# Supplementary Note: Sequence Changes in a Minibinder Against LptE

The binder covers a strongly acidic surface of the target. One part is a helix carrying the acidic residues E161, E164 and D165, together with the basic residues R157 and R168. The rest comprises strands bearing E111, E112, W141 and V143, and a loop running from D145 to E149. The target is the LPS-assembly lipoprotein LptE, part of the machinery that delivers lipopolysaccharide to the bacterial outer membrane. All structures and binding effects described here were computed; nothing was measured.

Target sequence: MEPSEVKGGSVIPVYRSIRAGLLIVFAVGLSCSYGFRGSLPEHIQSVKIIHFRSRVTQYGLEQDLTSRVIEMIIRDGRLSIAVENQDSEIEGTVAQYTKTPYSYTSAEVVEEYKLEIRVDISFADLLQERDIIASESVTTWLVYDPDAESEIEARNRLLEESAEDIVRRCLSGW

The binder is a 71-residue helical minibinder. In the starting model, its helix 2 lay near the target's helix and W141, while helix 3 placed several basic residues near the acidic strands and loop. Each round below was compared with the reference, meaning the best design so far.

Starting binder sequence: WYRRLIRRLKRIINYYMYRYGFTEREQRDVRHMYRLVRKAAREGASREKIRRLARRVIRRVLDYARRRLAQ

A model of the two together, with the target as the first chain:
Amino acid sequence: MEPSEVKGGSVIPVYRSIRAGLLIVFAVGLSCSYGFRGSLPEHIQSVKIIHFRSRVTQYGLEQDLTSRVIEMIIRDGRLSIAVENQDSEIEGTVAQYTKTPYSYTSAEVVEEYKLEIRVDISFADLLQERDIIASESVTTWLVYDPDAESEIEARNRLLEESAEDIVRRCLSGW
Amino acid sequence: WYRRLIRRLKRIINYYMYRYGFTEREQRDVRHMYRLVRKAAREGASREKIRRLARRVIRRVLDYARRRLAQ
Repeated sequence: MEPSEVKGGSVIPVYRSIRAGLLIVFAVGLSCSYGFRGSLPEHIQSVKIIHFRSRVTQYGLEQDLTSRVIEMIIRDGRLSIAVENQDSEIEGTVAQYTKTPYSYTSAEVVEEYKLEIRVDISFADLLQERDIIASESVTTWLVYDPDAESEIEARNRLLEESAEDIVRRCLSGW
Repeated sequence: WYRRLIRRLKRIINYYMYRYGFTEREQRDVRHMYRLVRKAAREGASREKIRRLARRVIRRVLDYARRRLAQ
């Protein structure tokens, strides 16, 4: 008569279940530790930013955008900025800049505006003599309230976001 | 009172952004609008202006939430 017998098998199955669970967690952890860093060809180490052109009448958009793109590439660190003997080139053209009503008050007065910029970009691999991006439009837009900020403040924010979109497309879309 | 409004507004924004999974552009937009409410309060804007700006943030947040529910 063994009323107090402890089932040793329940300890062993728990041990096996724990090891199986640990292996699953370990495998998942290994998968999550992989970083994605291979979006840039290894042979491209430098880029020249050709001063952007403009097809619009608003003053200074292309100069401001060029400066922001250069700054962001420096901050990213994967490519160095070159003035000569570059591995690659980025060109851009400000093709459109528009301000349109976005929302209205109950009295049908414009409450908010949409600012939109379209930049046509190209990105060339000069070592392989190929286009990474032959021609592509990068469109960026935002909404602003003229009672809360000026158009100049909103424009600066738009240019920052456009530069981010351009750099992301060039450096992440390979 | 605007400190309480601003804290409540931040909680509302964070709740909806998290619950409905706003896109990156939508998050940038509502965070910027929140910063503009804070700026107006620091600069001594009228209570009416601060409330108007806050209502716009709430309206925008709800509009984005509706767009997420529609997909």

## 1. D29L

D29, on binder helix 2, made only marginal contact with target V143. The change replaced its acidic side chain with a greasy one of similar size. It was predicted to be strongly deleterious, and the reference stayed as it was. The model gave no reliable placement for L29, so its contacts cannot be read. Loss of the negative charge is a possible cause, though D29 had no charged partner on the target.

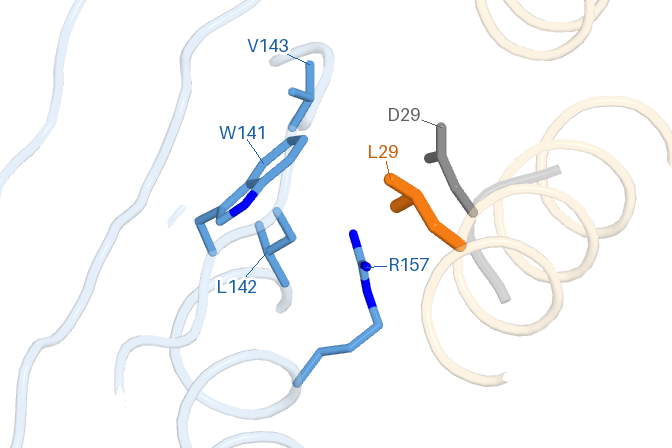
Close-up of D29L near target residues W141, L142, V143 and R157, with the old side chain in gray, the new one in orange and the target in blue. Dashes in these pictures mark polar contacts in a single prediction; a bond that most other predictions lack is treated as absent in the text.

## 2. H32Y

H32, also on helix 2, hydrogen-bonded to target E149 and R157 and lay against both. Tyrosine is larger but can still form hydrogen bonds. The change was predicted to be severely damaging and was not kept. The interface could not be modelled with confidence, leaving Y32 without readable contacts. The larger ring may not have suited a site where histidine already met two polar residues.

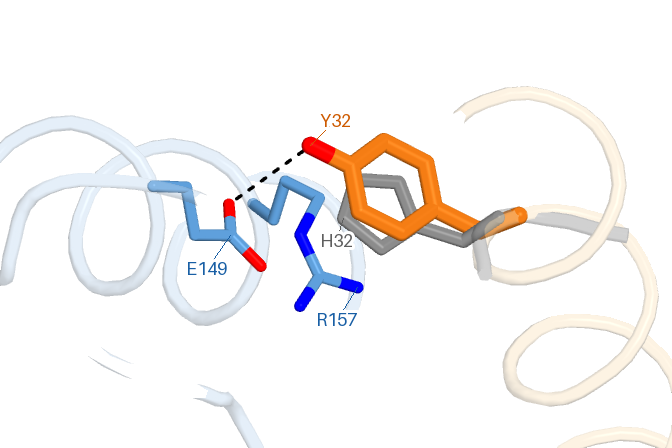
Close-up of H32Y beside target residues E149 and R157.

## 3. R28L

R28 on helix 2 packed against target E161 and formed a salt bridge with E164, although the like-charged R168 was close by. Leucine removed the positive charge. This was predicted to be highly deleterious, so R28 remained in the reference. No trustworthy pose emerged for L28. The likely reason is that an uncharged side chain cannot pair with the acidic residues here.

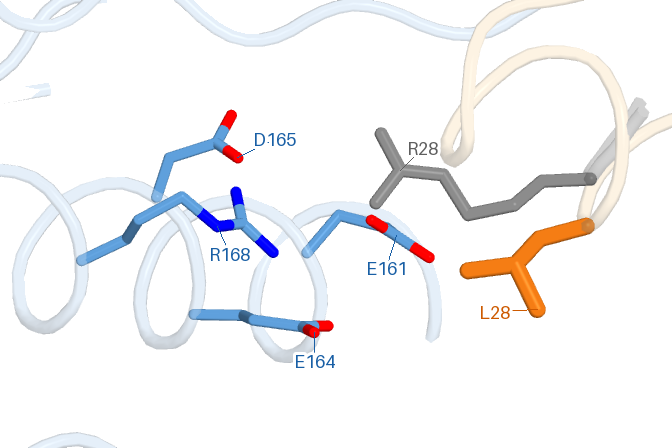
Close-up of R28L facing target residues E161, E164, D165 and R168.

## 4. A40H

A40, near the end of helix 2, had no steady contact with the target. Histidine offered a larger, polar side chain. The change was predicted to be beneficial, and A40H entered the reference. H40 packed against target A148 and its side chain hydrogen-bonded to that residue's backbone, while binder R52 lost its salt bridge with D145. The added contacts at A148 probably outweighed that loss.

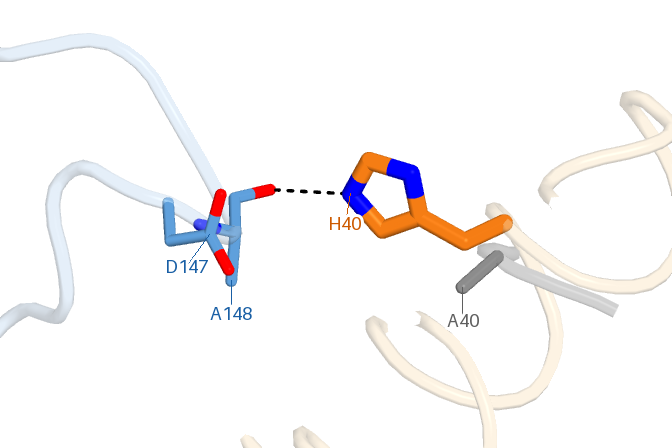
Close-up of A40H near target residues D147 and A148.

## 5. L36G/H40K

Two helix 2 positions changed together. L36 packed against target E149, and H40 held the A148 contacts just described. Glycine removed the side chain at 36, and lysine put a flexible, charged one at 40. The pair was predicted to be strongly damaging, and the reference was unchanged. Neither new residue could be placed confidently. Losing the leucine side chain may have contributed, but the two effects cannot be separated.

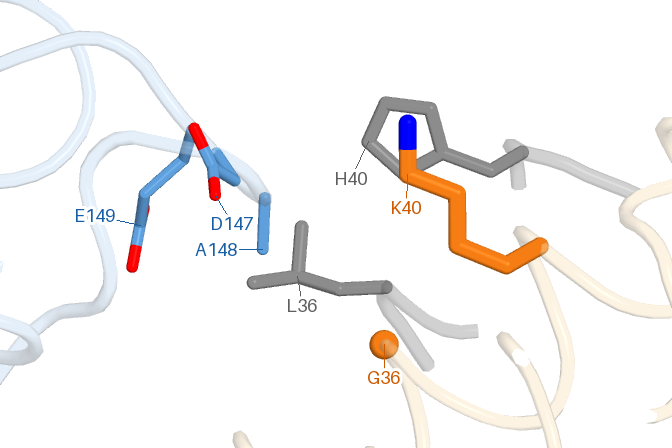
Close-up of L36G and H40K near target residues D147, A148 and E149.

## 6. R56K

R56 on helix 3 packed against target E111 and D145 and formed salt bridges with E111, D145 and D147. Lysine kept the positive charge on a different head group. The change was predicted to be highly advantageous, and K56 joined the reference. K56 showed the same contacts as R56, and elsewhere R28 lost its packing on E161. The contacts therefore do not explain the large gain; they show only that lysine could serve the same acidic cluster.

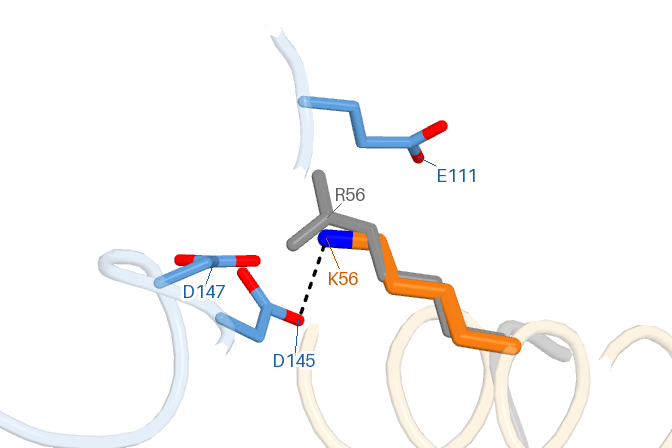
Close-up of R56K among target residues E111, D145 and D147.

## 7. E24R/R67H

E24, at the start of helix 2, had no steady target contact, whereas R67 on helix 3 hydrogen-bonded to target Y102. The first change reversed a charge; the second put a smaller ring in place of arginine. Together they were predicted to be beneficial, and both were carried forward. R24 packed against R168 despite their like charges, and H67 made no steady contact. R28 regained its packing on E161 and paired with E164 and D165, but no longer with E161. Replacing an acidic residue near this acidic helix may have helped, although neither change was tested alone.

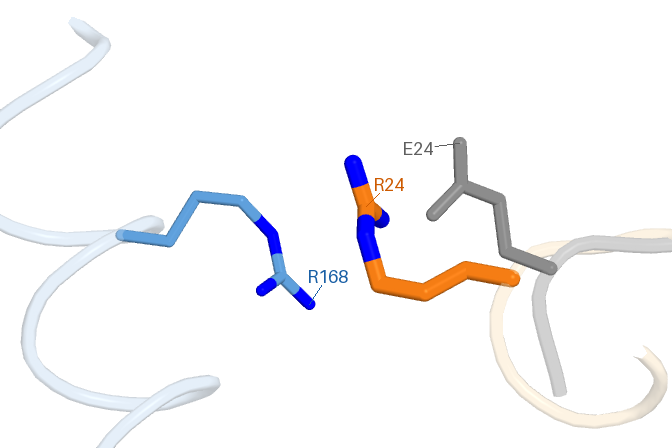
Close-up of E24R beside target residue R168.

## 8. D29N

D29 was still only grazing target V143. Asparagine has nearly the same size and remains polar, but lacks the negative charge. The prediction was strongly deleterious, and the aspartate stayed. N29 had the same slight contact with V143. Since shape and polarity were largely preserved, the charge itself seems to matter, for a reason the target contacts do not reveal.

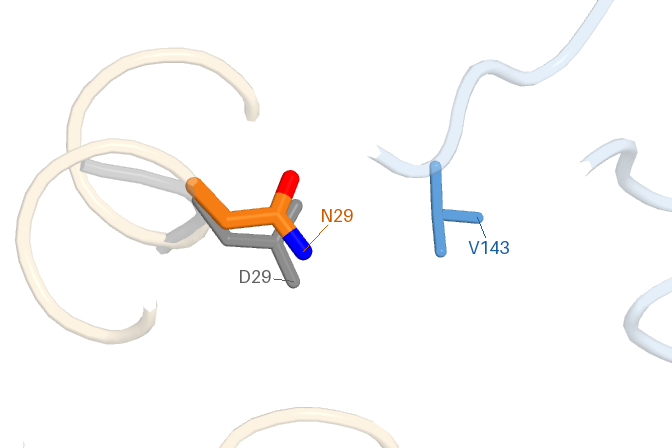
Close-up of D29N near target residue V143.

## 9. M33Q/K56R

M33 on helix 2 lightly touched target E112. K56 packed against E111 and D145 and formed salt bridges with both. This round made position 33 polar and returned position 56 to arginine. The combination was predicted to be deleterious and was dropped. Q33 brushed V143 instead, while R56 packed against E112 and D145 and paired with E111, E112 and D145. R52 regained D145, but L53 lost its packing on A148. More salt bridges did not bring a better prediction, and the pair leaves the cause unresolved.

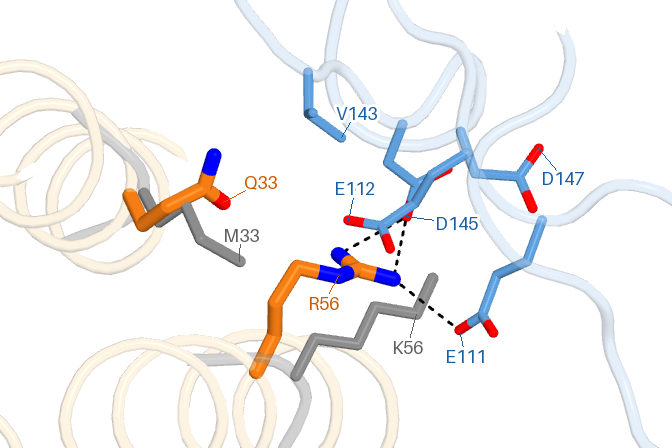
Close-up of M33Q and K56R near target residues E111, E112, V143, D145 and D147.

## 10. L36M

L36 again packed against target E149. Methionine is similarly nonpolar but more flexible. The change was predicted to be neutral, and the reference kept its leucine. M36 packed against A148 rather than E149, while L53 lost its own contact with A148. The similar size and nonpolar character of the two side chains probably explain the small effect.

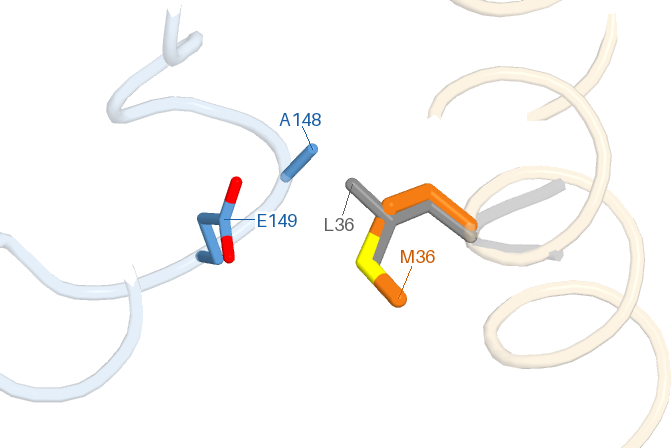
Close-up of L36M near target residues A148 and E149.

## 11. R60I

R60 on helix 3 formed a salt bridge with target E112 and packed against V143. Isoleucine could pack, but could not pair with an acid. It was predicted to be damaging, and R60 was retained. I60 packed against Y102 and E112. R25 and D29 gained contacts around W141 to V143, while H32 and K49 lost packing on E149 and D147. The missing charge opposite E112 is the likeliest cause.

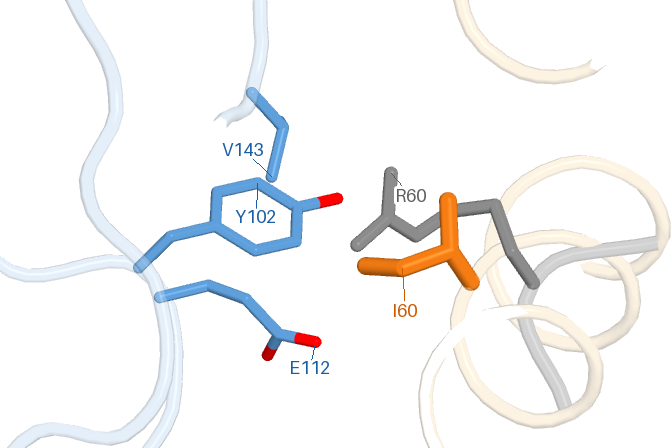
Close-up of R60I near target residues Y102, E112 and V143.

## 12. R24F/R28L

R24 packed against the like-charged target R168. R28 packed against E161 and formed salt bridges with E164 and D165. Both arginines became nonpolar in this round. The result was predicted to be severely deleterious, leaving the reference intact. Neither F24 nor L28 kept a steady target contact, although L53 and K56 gained contacts with D147. Losing positive charge beside the acidic helix fits the outcome, but the pair does not divide the blame.

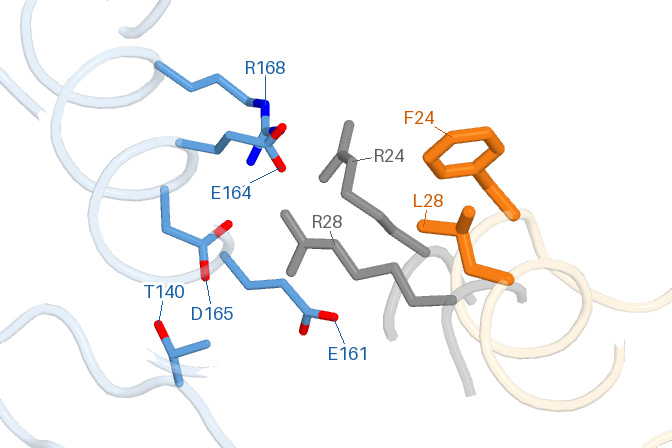
Close-up of R24F and R28L near target residues T140, E161, E164, D165 and R168.

## 13. V57A

V57 on helix 3 had no steady target contact. Alanine trimmed its side chain while keeping it nonpolar. The change was predicted to be advantageous, and A57 was carried forward. A57 did not touch the target either. Elsewhere, R52 regained D145 and K56 engaged E112, but K56 lost its packing on D145, R59 its salt bridge with E111, and R60 its packing on V143. This mixed exchange does not clearly explain the gain.

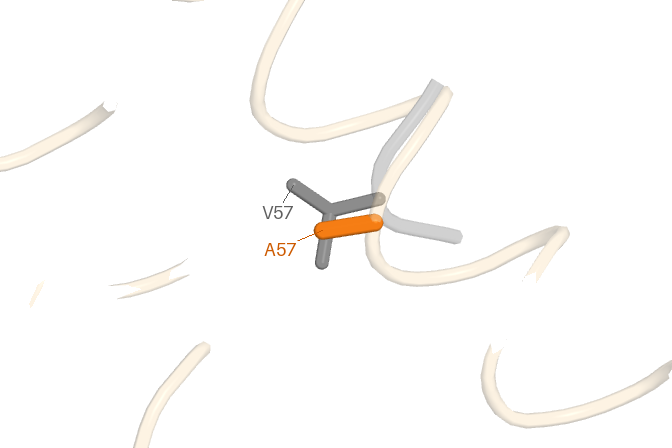
Close-up of V57A, with no target residue close enough to be drawn.

## 14. D29N

The earlier D29N change was repeated in the new reference, where D29 still only skimmed target V143. Again it was predicted to be strongly damaging, and D29 was kept. N29 retained the slight V143 contact. R59 regained E111, while R52 lost D145 and K56 lost E112. The repeated result supports a need for the negative charge, still without showing its role.

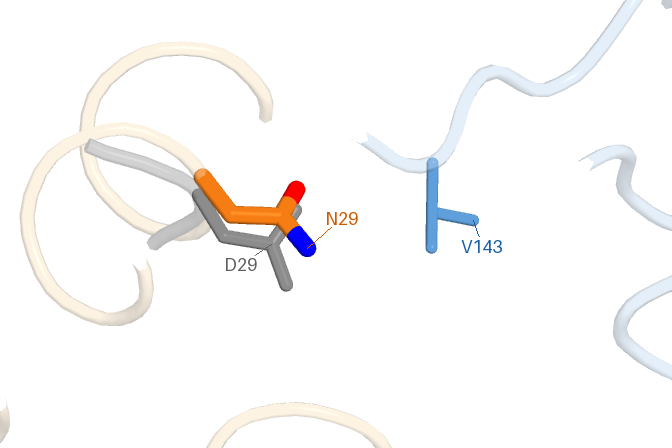
Close-up of D29N near target residue V143, in the updated reference.

## 15. D63R

D63 on helix 3 had no steady contact with the target. Arginine reversed its charge and lengthened the side chain. This was predicted to be deleterious, and the reference kept D63. R63 also stayed clear of the target. K56 gained D147 and R60 regained V143, but R52 lost D145 and K56 lost E112. Extra positive charge on an already basic helix may have been unfavorable; the contacts alone do not settle it.

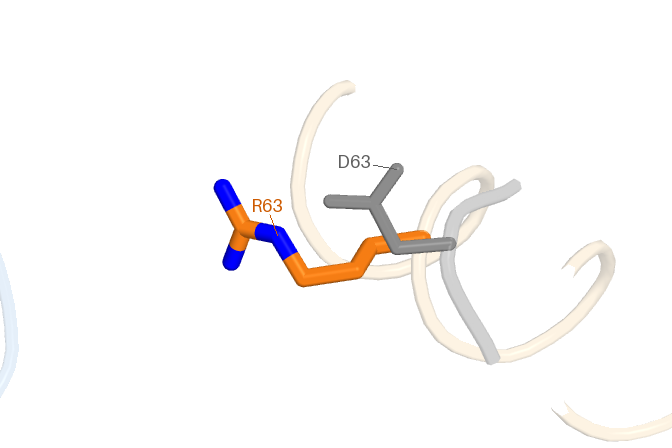
Close-up of D63R, with no target residue close enough to be drawn.

## 16. R25Q/L62Q

R25 on helix 2 packed against target W141, while L62 on helix 3 had no steady target contact. Both became glutamine, removing a charge at one site and a nonpolar side chain at the other. The pair was predicted to be damaging and was not adopted. Q25 still packed against W141 and gained hydrogen bonds with T139 and W141, while Q62 touched nothing on the target. L36 lost E149, and R52 and K56 also lost contacts. The added hydrogen bonds evidently did not compensate, but the responsible change cannot be identified.

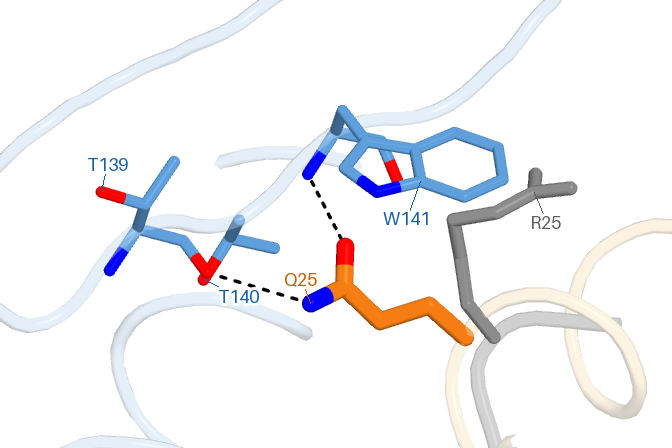
Close-up of R25Q near target residues T139, T140 and W141.

## Final design and lessons

The best design overall was the reference established by V57A. It carries E24R, A40H, R56K, V57A and R67H, and its predicted binding was much stronger than that of the start.

Final binder sequence: WYRRLIRRLKRIINYYMYRYGFTRREQRDVRHMYRLVRKHAREGASREKIRRLARKAIRRVLDYARHRLAQ

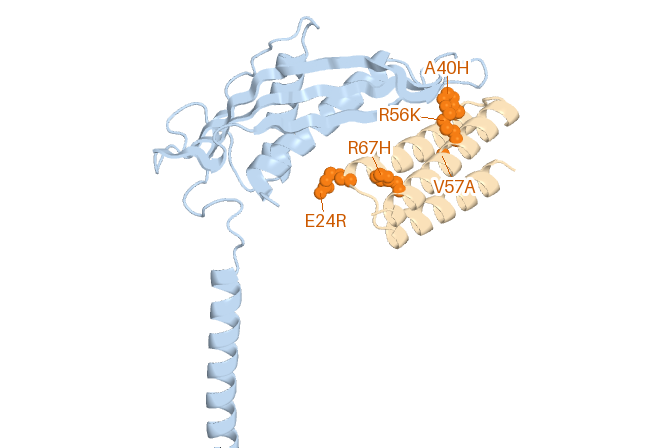
The whole final complex, with the target pale blue, the binder pale orange and the side chains that differ from the start shown as orange spheres.

The predictions favor a binder that brings positive charge to this acidic surface at specific places. At position 28, arginine suits E161, E164 and D165; leucine was unfavorable both alone and alongside R24F. At position 60, arginine opposite E112 was preferred to isoleucine. K49 and R52 also serve the loop around D145 and D147, though neither was varied. Lysine was strongly favored over arginine at position 56, for reasons the contacts leave open.

Between these charges, position 32 favors histidine over tyrosine beside E149 and R157. Position 40 favors histidine over alanine at A148. Position 36 accepts leucine or methionine, while glycine was tested only together with H40K.

Positive charge is not a universal remedy. D29 should stay acidic, as both leucine and asparagine were predicted to be very harmful, and D63 was preferred to arginine. Small or absent target contacts do not make a position free to change: V57A helped without touching the target. The benefit of E24R remains tied to R67H, and the cost of R25Q to L62Q, so those lessons stay provisional.